# Mutating a minibinder against a viral GIY-YIG domain protein

The target is a GIY-YIG domain-containing protein from a viral metagenome.

Target sequence: MHHSDDIECVPMQSWYVYCLATYNAPICTYIGATVDRDRRLRQHNGELKGGAKKTSMRKGDWYRVCSVSGFTDSHKALSFEWHWKQFSRKLQGTPLEKREKGLKICLEWASKLWPELVLEVV

Starting binder: EERREFERRLARRVRRRFARHRRRRKRRGSAEEEEEAREAIRSILRFFASFENYSPIKLRFSEKEEQ

In silico complex, binder last:
Amino acid sequence: MHHSDDIECVPMQSWYVYCLATYNAPICTYIGATVDRDRRLRQHNGELKGGAKKTSMRKGDWYRVCSVSGFTDSHKALSFEWHWKQFSRKLQGTPLEKREKGLKICLEWASKLWPELVLEVV
Amino acid sequence: EERREFERRLARRVRRRFARHRRRRKRRGSAEEEEEAREAIRSILRFFASFENYSPIKLRFSEKEEQ
Repeated sequence: MHHSDDIECVPMQSWYVYCLATYNAPICTYIGATVDRDRRLRQHNGELKGGAKKTSMRKGDWYRVCSVSGFTDSHKALSFEWHWKQFSRKLQGTPLEKREKGLKICLEWASKLWPELVLEVV
Repeated sequence: EERREFERRLARRVRRRFARHRRRRKRRGSAEEEEEAREAIRSILRFFASFENYSPIKLRFSEKEEQ
């Protein structure tokens, strides 16, 4: 598709920033961004090619804890993903507690900029 | 009341997901593994309990459970 002038709102490819966790201990978590959450989860679990190095050690053991939806711009989603990872690393707690606390920090500022975002839980 | 309904629905969805995963496993877990699974479930429930009342954005349940 060339940069057509026939539509200002190109059908948006919604972006999601998601958090995965493992069912089995030791509990591991993963944050990523994608346009297709179900396909990406299958990749992480080894059902499809294209998983991530960090998740490949626990194939079949991942589930999606939550995702933030409503990003219409990949830059916004990637920024959210980066900040969520950054804040999580600096916090104390179990892997999930870190992701929870980091998510709260990110949502406080993101909700002011992008009030249309939605937090989807399990 | 809406908070309690959200928490009950969340607990049902999380426990169902873990039970489905356990059924796909070929072996029974040890007592230690079962305790760790219960702890993981509690961690997820705590994760979301704090958002139901204080989320700065809209919350909703995913319409598809790992389909």

Every structure and every effect on binding described here is a computer prediction, not a measurement.

## Lys58→Ala and Ser62→Ala

Problem: The starting binder is our first working design. Its Lys58 and Ser62 hydrogen-bond, backbone to backbone, with target Leu119 and Val121 respectively. Is predicted binding lost when both become alanine?

Solution: No, it is preserved. The bonds persist, and Ala58 touches target Val118. Backbone pairing probably needs neither original side chain. With no gain, the working design stays.

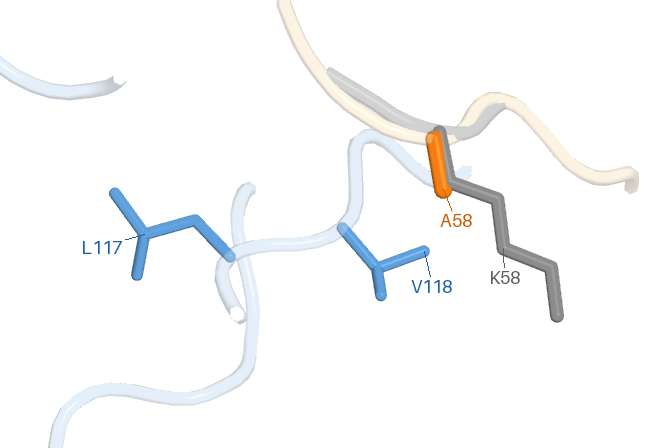
Lys58→Ala near target Leu117 and Val118, with the old side chain gray, the new one orange and target residues blue. In every panel, a dashed line is a polar contact in that particular model; a bond that most other predictions lack is treated as absent in the text.

## Phe47→Leu and Arg60→Trp

Problem: Binder Phe47, on the second helix, rests against target Cys66, Leu96, Arg99, Glu100 and Leu103. Arg60, on the binder's strand, forms a salt bridge with target Glu120. Does predicted binding survive these mutations intact?

Solution: No, it weakens. Leu47 reaches only Glu100 and Leu103, while Trp60 keeps the strand's backbone bonds but loses the salt bridge. Either loss could be responsible, and neither mutation is kept.

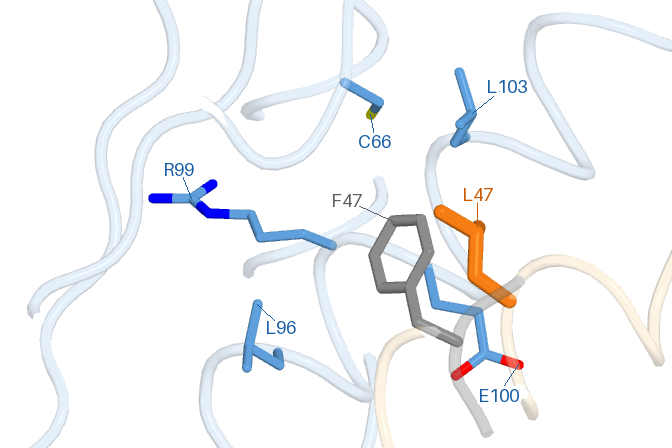
Phe47→Leu with target Cys66, Leu96, Arg99, Glu100 and Leu103.

## Arg13→Val and His21→Ile

Problem: On the binder's first helix, Arg13 hydrogen-bonds to the backbone of target Val122, and His21 to target Asn24 and Asp61. Will the mutant be predicted to engage the target more strongly?

Solution: No, about as strongly, so the working design stands. Val13 makes no lasting contact, while Ile21 lies against target Tyr23 and Tyr63. The hydrogen bonds may be dispensable, or offset by new packing.

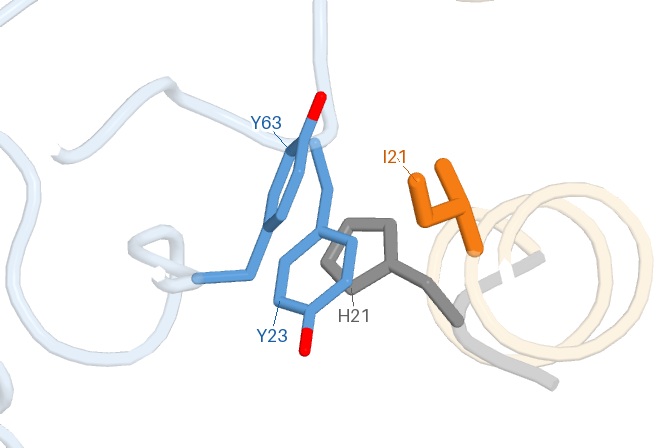
His21→Ile near target Tyr23 and Tyr63, with the old binder overlaid on the new pose.

## Val14→Ser and Arg60→Leu

Problem: Binder Val14 touches target Val122, and Arg60 meets target Val118 and Glu120. Is this mutant predicted to bind more tightly or more loosely than the working design?

Solution: More loosely, and it is set aside. Ser14 loses its hold on Val122, and Leu60 loses Glu120. Giving up a nonpolar contact, a charge pair or both may explain the decline.

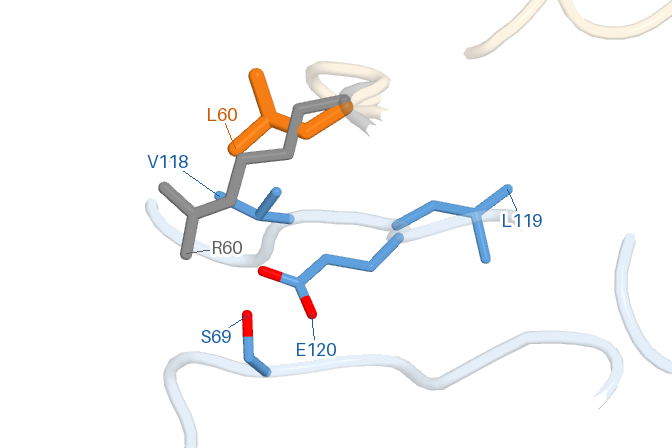
Arg60→Leu with target Ser69, Val118, Leu119 and Glu120.

## Phe6→Tyr and Phe47→Arg

Problem: Binder Phe6 only grazes target Val121, whereas Phe47 sits among target Cys66, Leu96 and Leu103. Following these mutations, how does predicted binding compare with the working design's?

Solution: It is far worse, and the mutant is dropped. No reliable complex emerges. Placing a charge against those nonpolar residues is the likelier cause, though Tyr6 cannot be excluded.

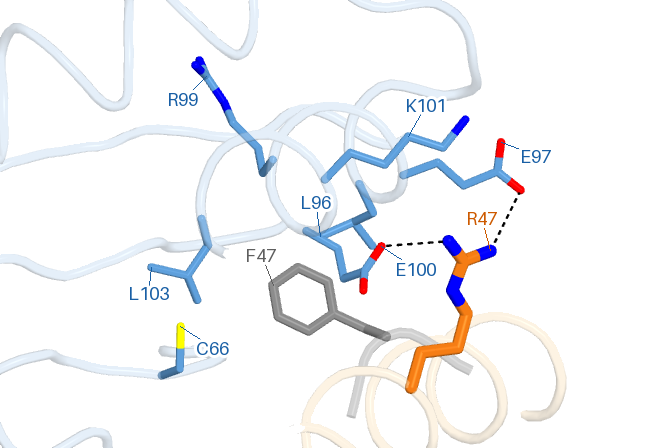
Phe47→Arg amid target Cys66, Leu96, Arg99, Glu100 and Leu103.

## Pro56→Ile and Lys58→Tyr

Problem: In the loop before the binder's strand, Pro56 leans on target Leu107 and Ser111, and Lys58 pairs with the backbone of target Leu119. Is predicted binding lost with these mutations?

Solution: Yes, it declines, so both are discarded. Ile56 hardly reaches proline's partners, while Tyr58 keeps the backbone bond and touches target Val118. Proline's rigid ring may help position the loop, though tyrosine's bulk could also matter.

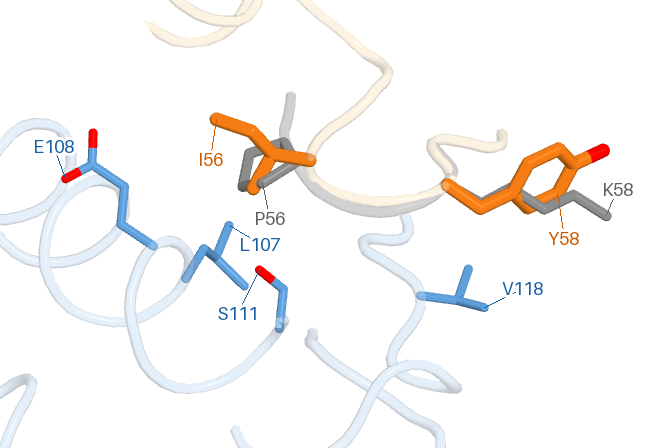
Pro56→Ile and Lys58→Tyr with target Leu107, Glu108, Ser111 and Val118.

## Arg13→Tyr and Phe51→Lys

Problem: Binder Arg13 contacts target Val122, and Phe51, on the second helix, covers target Leu103, Lys104, Leu107 and Leu119. Does predicted binding survive this pair intact?

Solution: No, it weakens sharply, and the pair is rejected. The mutant has no dependable placement. Lysine probably suits this leucine-rich patch poorly, especially beside another lysine, but Tyr13 may contribute.

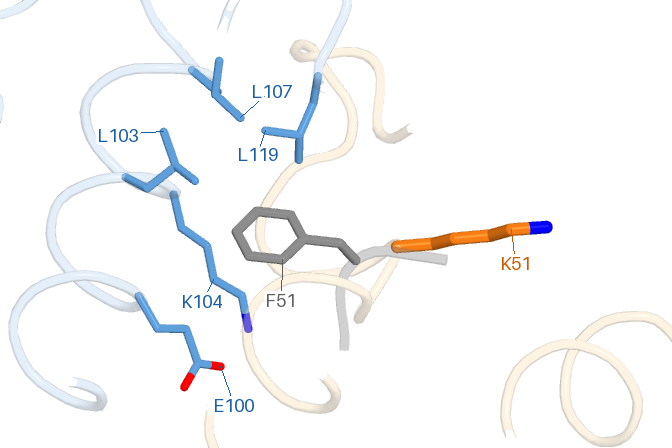
Phe51→Lys overlaid on the earlier pose, near target Leu103, Lys104, Leu107 and Leu119.

## Ile44→Phe and Ile57→Trp

Problem: Binder Ile44, on the second helix, touches target Tyr63, Val65 and Leu96. Loop residue Ile57 nestles among target Leu107, Ser111 and Leu117 through Leu119. Will aromatic replacements strengthen predicted binding?

Solution: No, they weaken it and are not adopted. Phe44 retains the same partners. Trp57 gains target Ala110 and a hydrogen bond to Leu107's backbone, but leaves Val118 and Leu119. The rings may be too bulky for these sites.

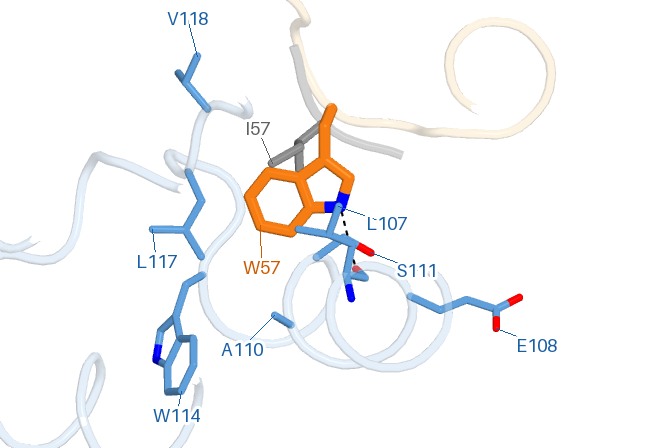
Ile57→Trp with target Leu107, Ala110, Ser111, Leu117 and Val118.

## Arg13→Trp and Phe47→His

Problem: Binder Arg13 lies against target Val122, and Phe47 against a patch including target Leu96 and Leu103. Is the mutant predicted to be a tighter or a looser binder?

Solution: Much looser, so the working design remains. No trustworthy arrangement is found. Histidine keeps a ring but is smaller and more polar, which plausibly disrupts packing; Trp13's share is unknown.

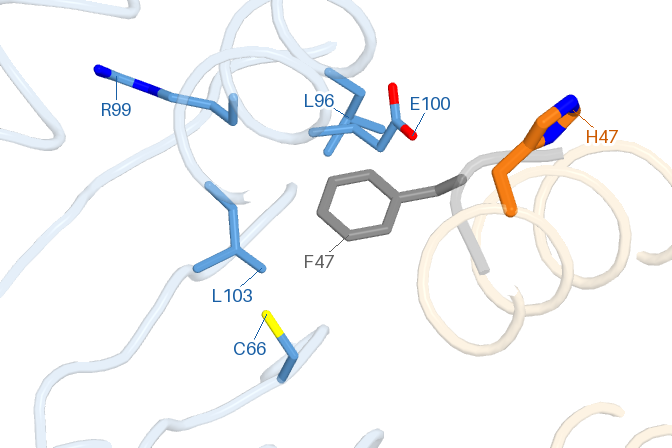
Phe47→His with target Cys66, Leu96, Arg99, Glu100 and Leu103.

## Leu10→Met and Ala37→Glu

Problem: Leu10, on the binder's first helix, just brushes target Val121 and Val122. Ala37, on the second, has no stable target contact. How does the mutant compare in predicted binding?

Solution: It binds better and becomes the working design. Met10 settles against both valines, and binder Phe48 gains Val122. Methionine's longer, flexible chain may close a gap, although Glu37, still without a stable contact, could help indirectly.

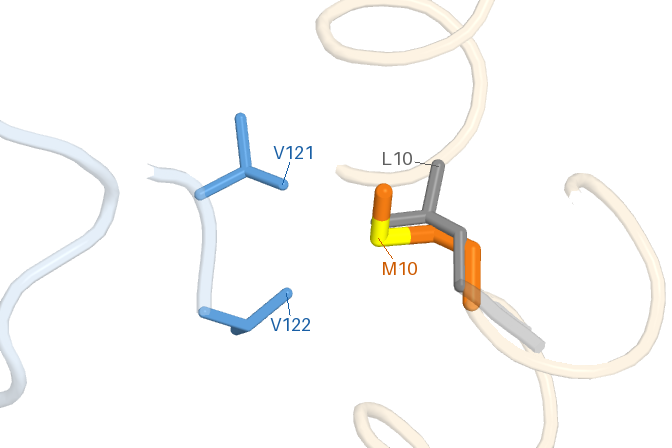
Leu10→Met beside target Val121 and Val122.

## Arg24→Thr and Ser62→Ala

Problem: Binder Arg24, on the first helix, hydrogen-bonds to the backbone of target Gly60, and Ser62 pairs with that of target Val121. Is predicted binding lost with these mutations?

Solution: No, it holds, and the working design is unchanged. Thr24 loses the contact, while Ala62 again keeps its backbone bond. Neither original side chain appears essential.

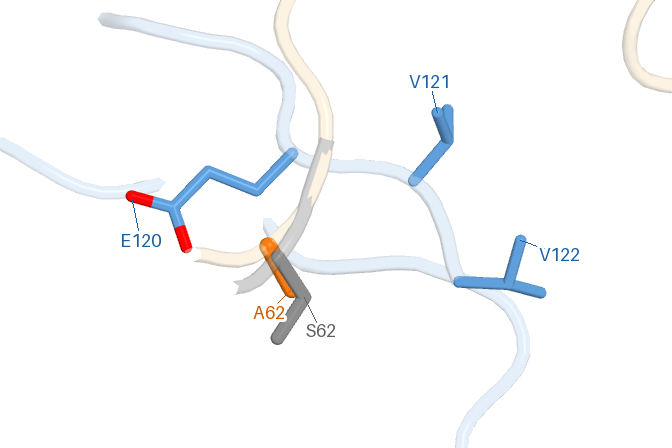
Ser62→Ala alongside target Glu120, Val121 and Val122.

## Arg17→Lys and Phe18→Ile

Problem: On the first helix, binder Arg17 and Phe18 both press against target Tyr23 and Tyr63. Arg17 also touches target Val122 and hydrogen-bonds to the backbone of target Arg64. Does predicted binding survive these mutations intact?

Solution: No, it falls steeply, and both are dropped. Neither new residue reaches Tyr63, the Arg64 bond disappears, and binder Met10 leaves its valines. Flat guanidinium and phenyl groups may fit the tyrosines better than their replacements.

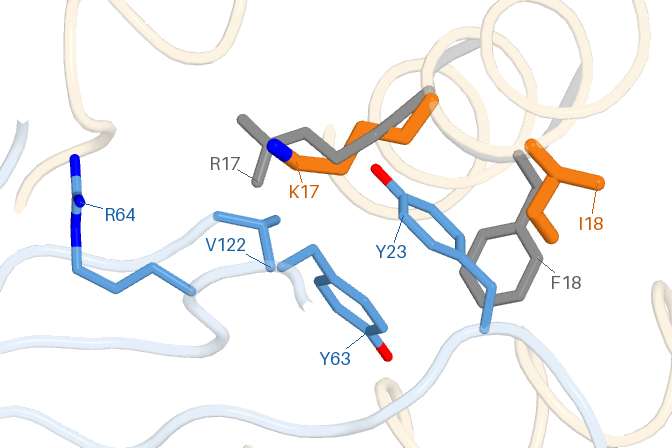
Arg17→Lys and Phe18→Ile with target Tyr23, Tyr63, Arg64 and Val122.

## Phe48→Met and Arg60→Lys

Problem: Binder Phe48, on the second helix, contacts target Val65, Val121 and Val122, while Arg60 forms its salt bridge with target Glu120. Will the mutant be predicted to engage more strongly?

Solution: No, about as strongly, so it is not carried forward. Met48 touches only Val121. Lys60 keeps the backbone bonds and lies against Glu120 without a salt bridge. Since mutants with tryptophan or leucine here fared worse, a nearby positive charge may help.

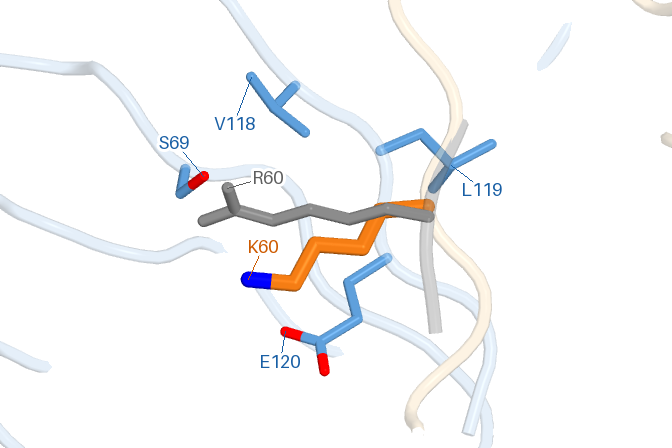
Arg60→Lys with target Ser69, Val118, Leu119 and Glu120.

## Ala40→Trp and Phe51→Lys

Problem: Binder Ala40, on the second helix, skims target Tyr23 and Ile27, and Phe51 covers target Leu103, Leu107 and Leu119. Is predicted binding tighter or looser after these mutations?

Solution: Far looser, and the mutant is discarded. It yields no credible pose. Both mutants carrying Lys51 behave this way, which points toward the lysine, although Trp40 might also crowd the interface.

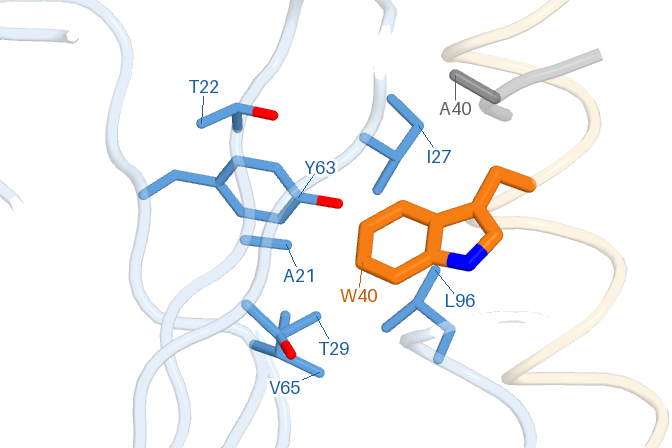
Ala40→Trp overlaid on the earlier pose, near target Ile27, Tyr63, Val65 and Leu96.

## Arg13→Asn and Leu59→Met

Problem: Binder Arg13 hydrogen-bonds to the backbone of target Val122, and Leu59, on the strand, touches target Leu119. How does the mutant's predicted binding compare with the working design's?

Solution: It is comparable, so the working design stays. Asn13 makes the same bond and Met59 the same contact, suggesting that each can fill its predecessor's role.

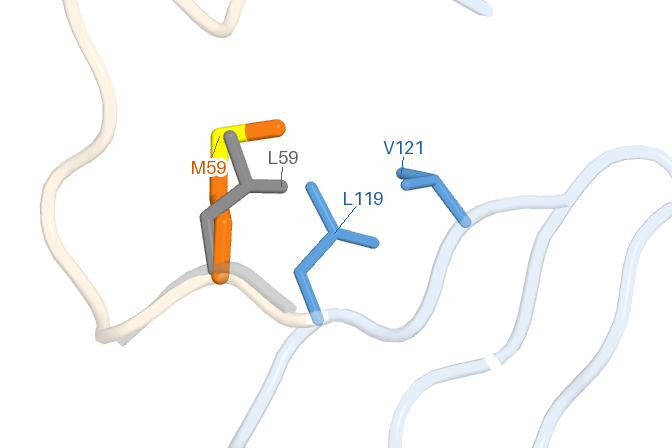
Leu59→Met beside target Leu119 and Val121.

## Phe51→Met and Phe61→Glu

Problem: Binder Phe51 spans target Glu100, Leu103, Lys104, Leu107 and Leu119, while Phe61, on the strand, rests on target Val121. Is predicted binding lost when both rings go?

Solution: No, it improves, and this mutant becomes the working design. Met51 holds Leu103, Lys104 and Leu119, while Glu61 scarcely meets the target. Binder Phe6 and Leu59 now reach Val121, and Ser62 hydrogen-bonds to target Glu120. Unlike lysine, methionine keeps position 51 nonpolar, and repacking may help, but neither mutation can be credited alone.

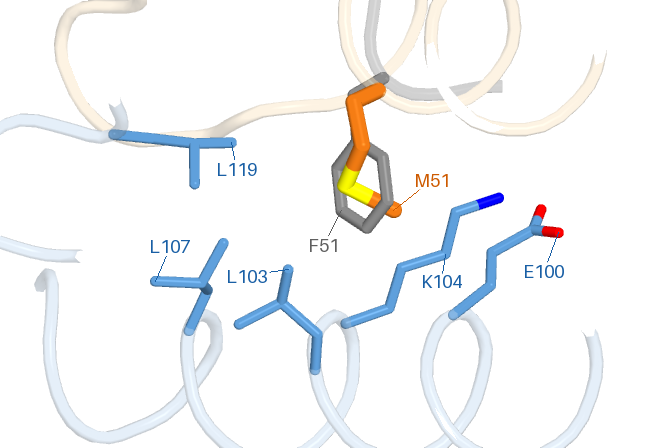
Phe51→Met with target Glu100, Leu103, Lys104, Leu107 and Leu119.

## Phe18→Ile and Ile44→Val

Problem: Binder Phe18 contacts target Tyr23 and Tyr63, and Ile44 contacts target Val65 and Leu96. Does predicted binding survive these smaller side chains intact?

Solution: No, it weakens, and neither is kept. Ile18 again misses Tyr63, and Val44 loses Val65. Both probably reach too short a distance; with Phe44 also in a weaker mutant, isoleucine may be the best fit there.

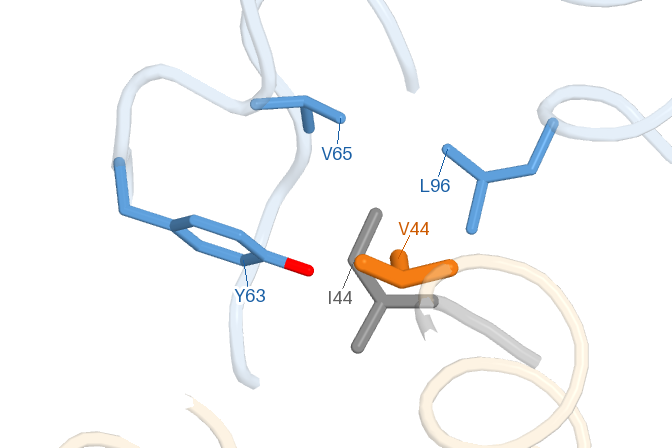
Ile44→Val with target Tyr63, Val65 and Leu96.

## Arg17→Met and Ser55→Met

Problem: Binder Arg17 now lies against target Tyr23 and Val122, while loop residue Ser55 lightly brushes target Leu107 and Leu119. Will these methionines strengthen predicted binding?

Solution: No, it is weaker, so the working design stands. Met17 trades Tyr23 for target Tyr63. Met55 packs against target Leu107 and Leu117 through Leu119, while binder Pro56 leaves Leu107 and pairs with Leu119's backbone. The loop seems to shift, perhaps offsetting the added packing, and losing arginine may also cost.

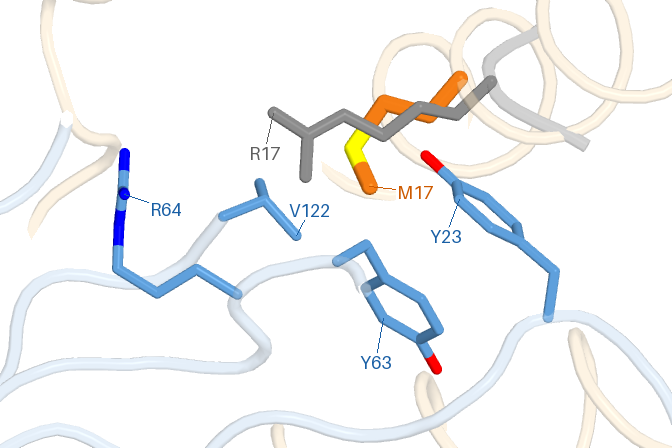
Arg17→Met with target Tyr23, Tyr63, Arg64 and Val122.

## What the predictions favor

The best design carries Leu10→Met, Ala37→Glu, Phe51→Met and Phe61→Glu. It has a confidently modelled interface and is predicted to bind far better than the starting binder.

Final binder: EERREFERRMARRVRRRFARHRRRRKRRGSAEEEEEEREAIRSILRFFASMENYSPIKLRESEKEEQ

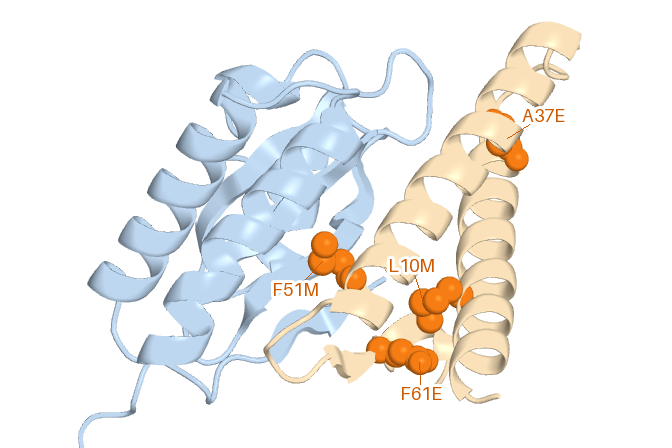
The final complex, with the target pale blue, the binder pale orange and mutated side chains as orange spheres.

Because mutations came in pairs, preferences at single positions remain inferences. The predictions favor nonpolar packing from the binder's second helix: isoleucine at 44 against target Val65 and Leu96, phenylalanine at 47 by target Cys66, and methionine at 51 against target Leu103 and Leu119. On the first helix, they favor Met10 against target Val121 and Val122, with Arg17 and Phe18 at the target's tyrosines.

Binder residues 58, 60 and 62 pair with the backbone of target Leu119 and Val121. Alanine is tolerated at 58 and 62, while 60 seems to prefer a positive side chain. Just before them, Pro56 and Ile57 suit the surface around target Leu107 and Ser111.

The predictions argue against charged or polar side chains at binder positions 47 and 51, smaller ones at 18, 44 and 47, and added bulk at 44 and 57.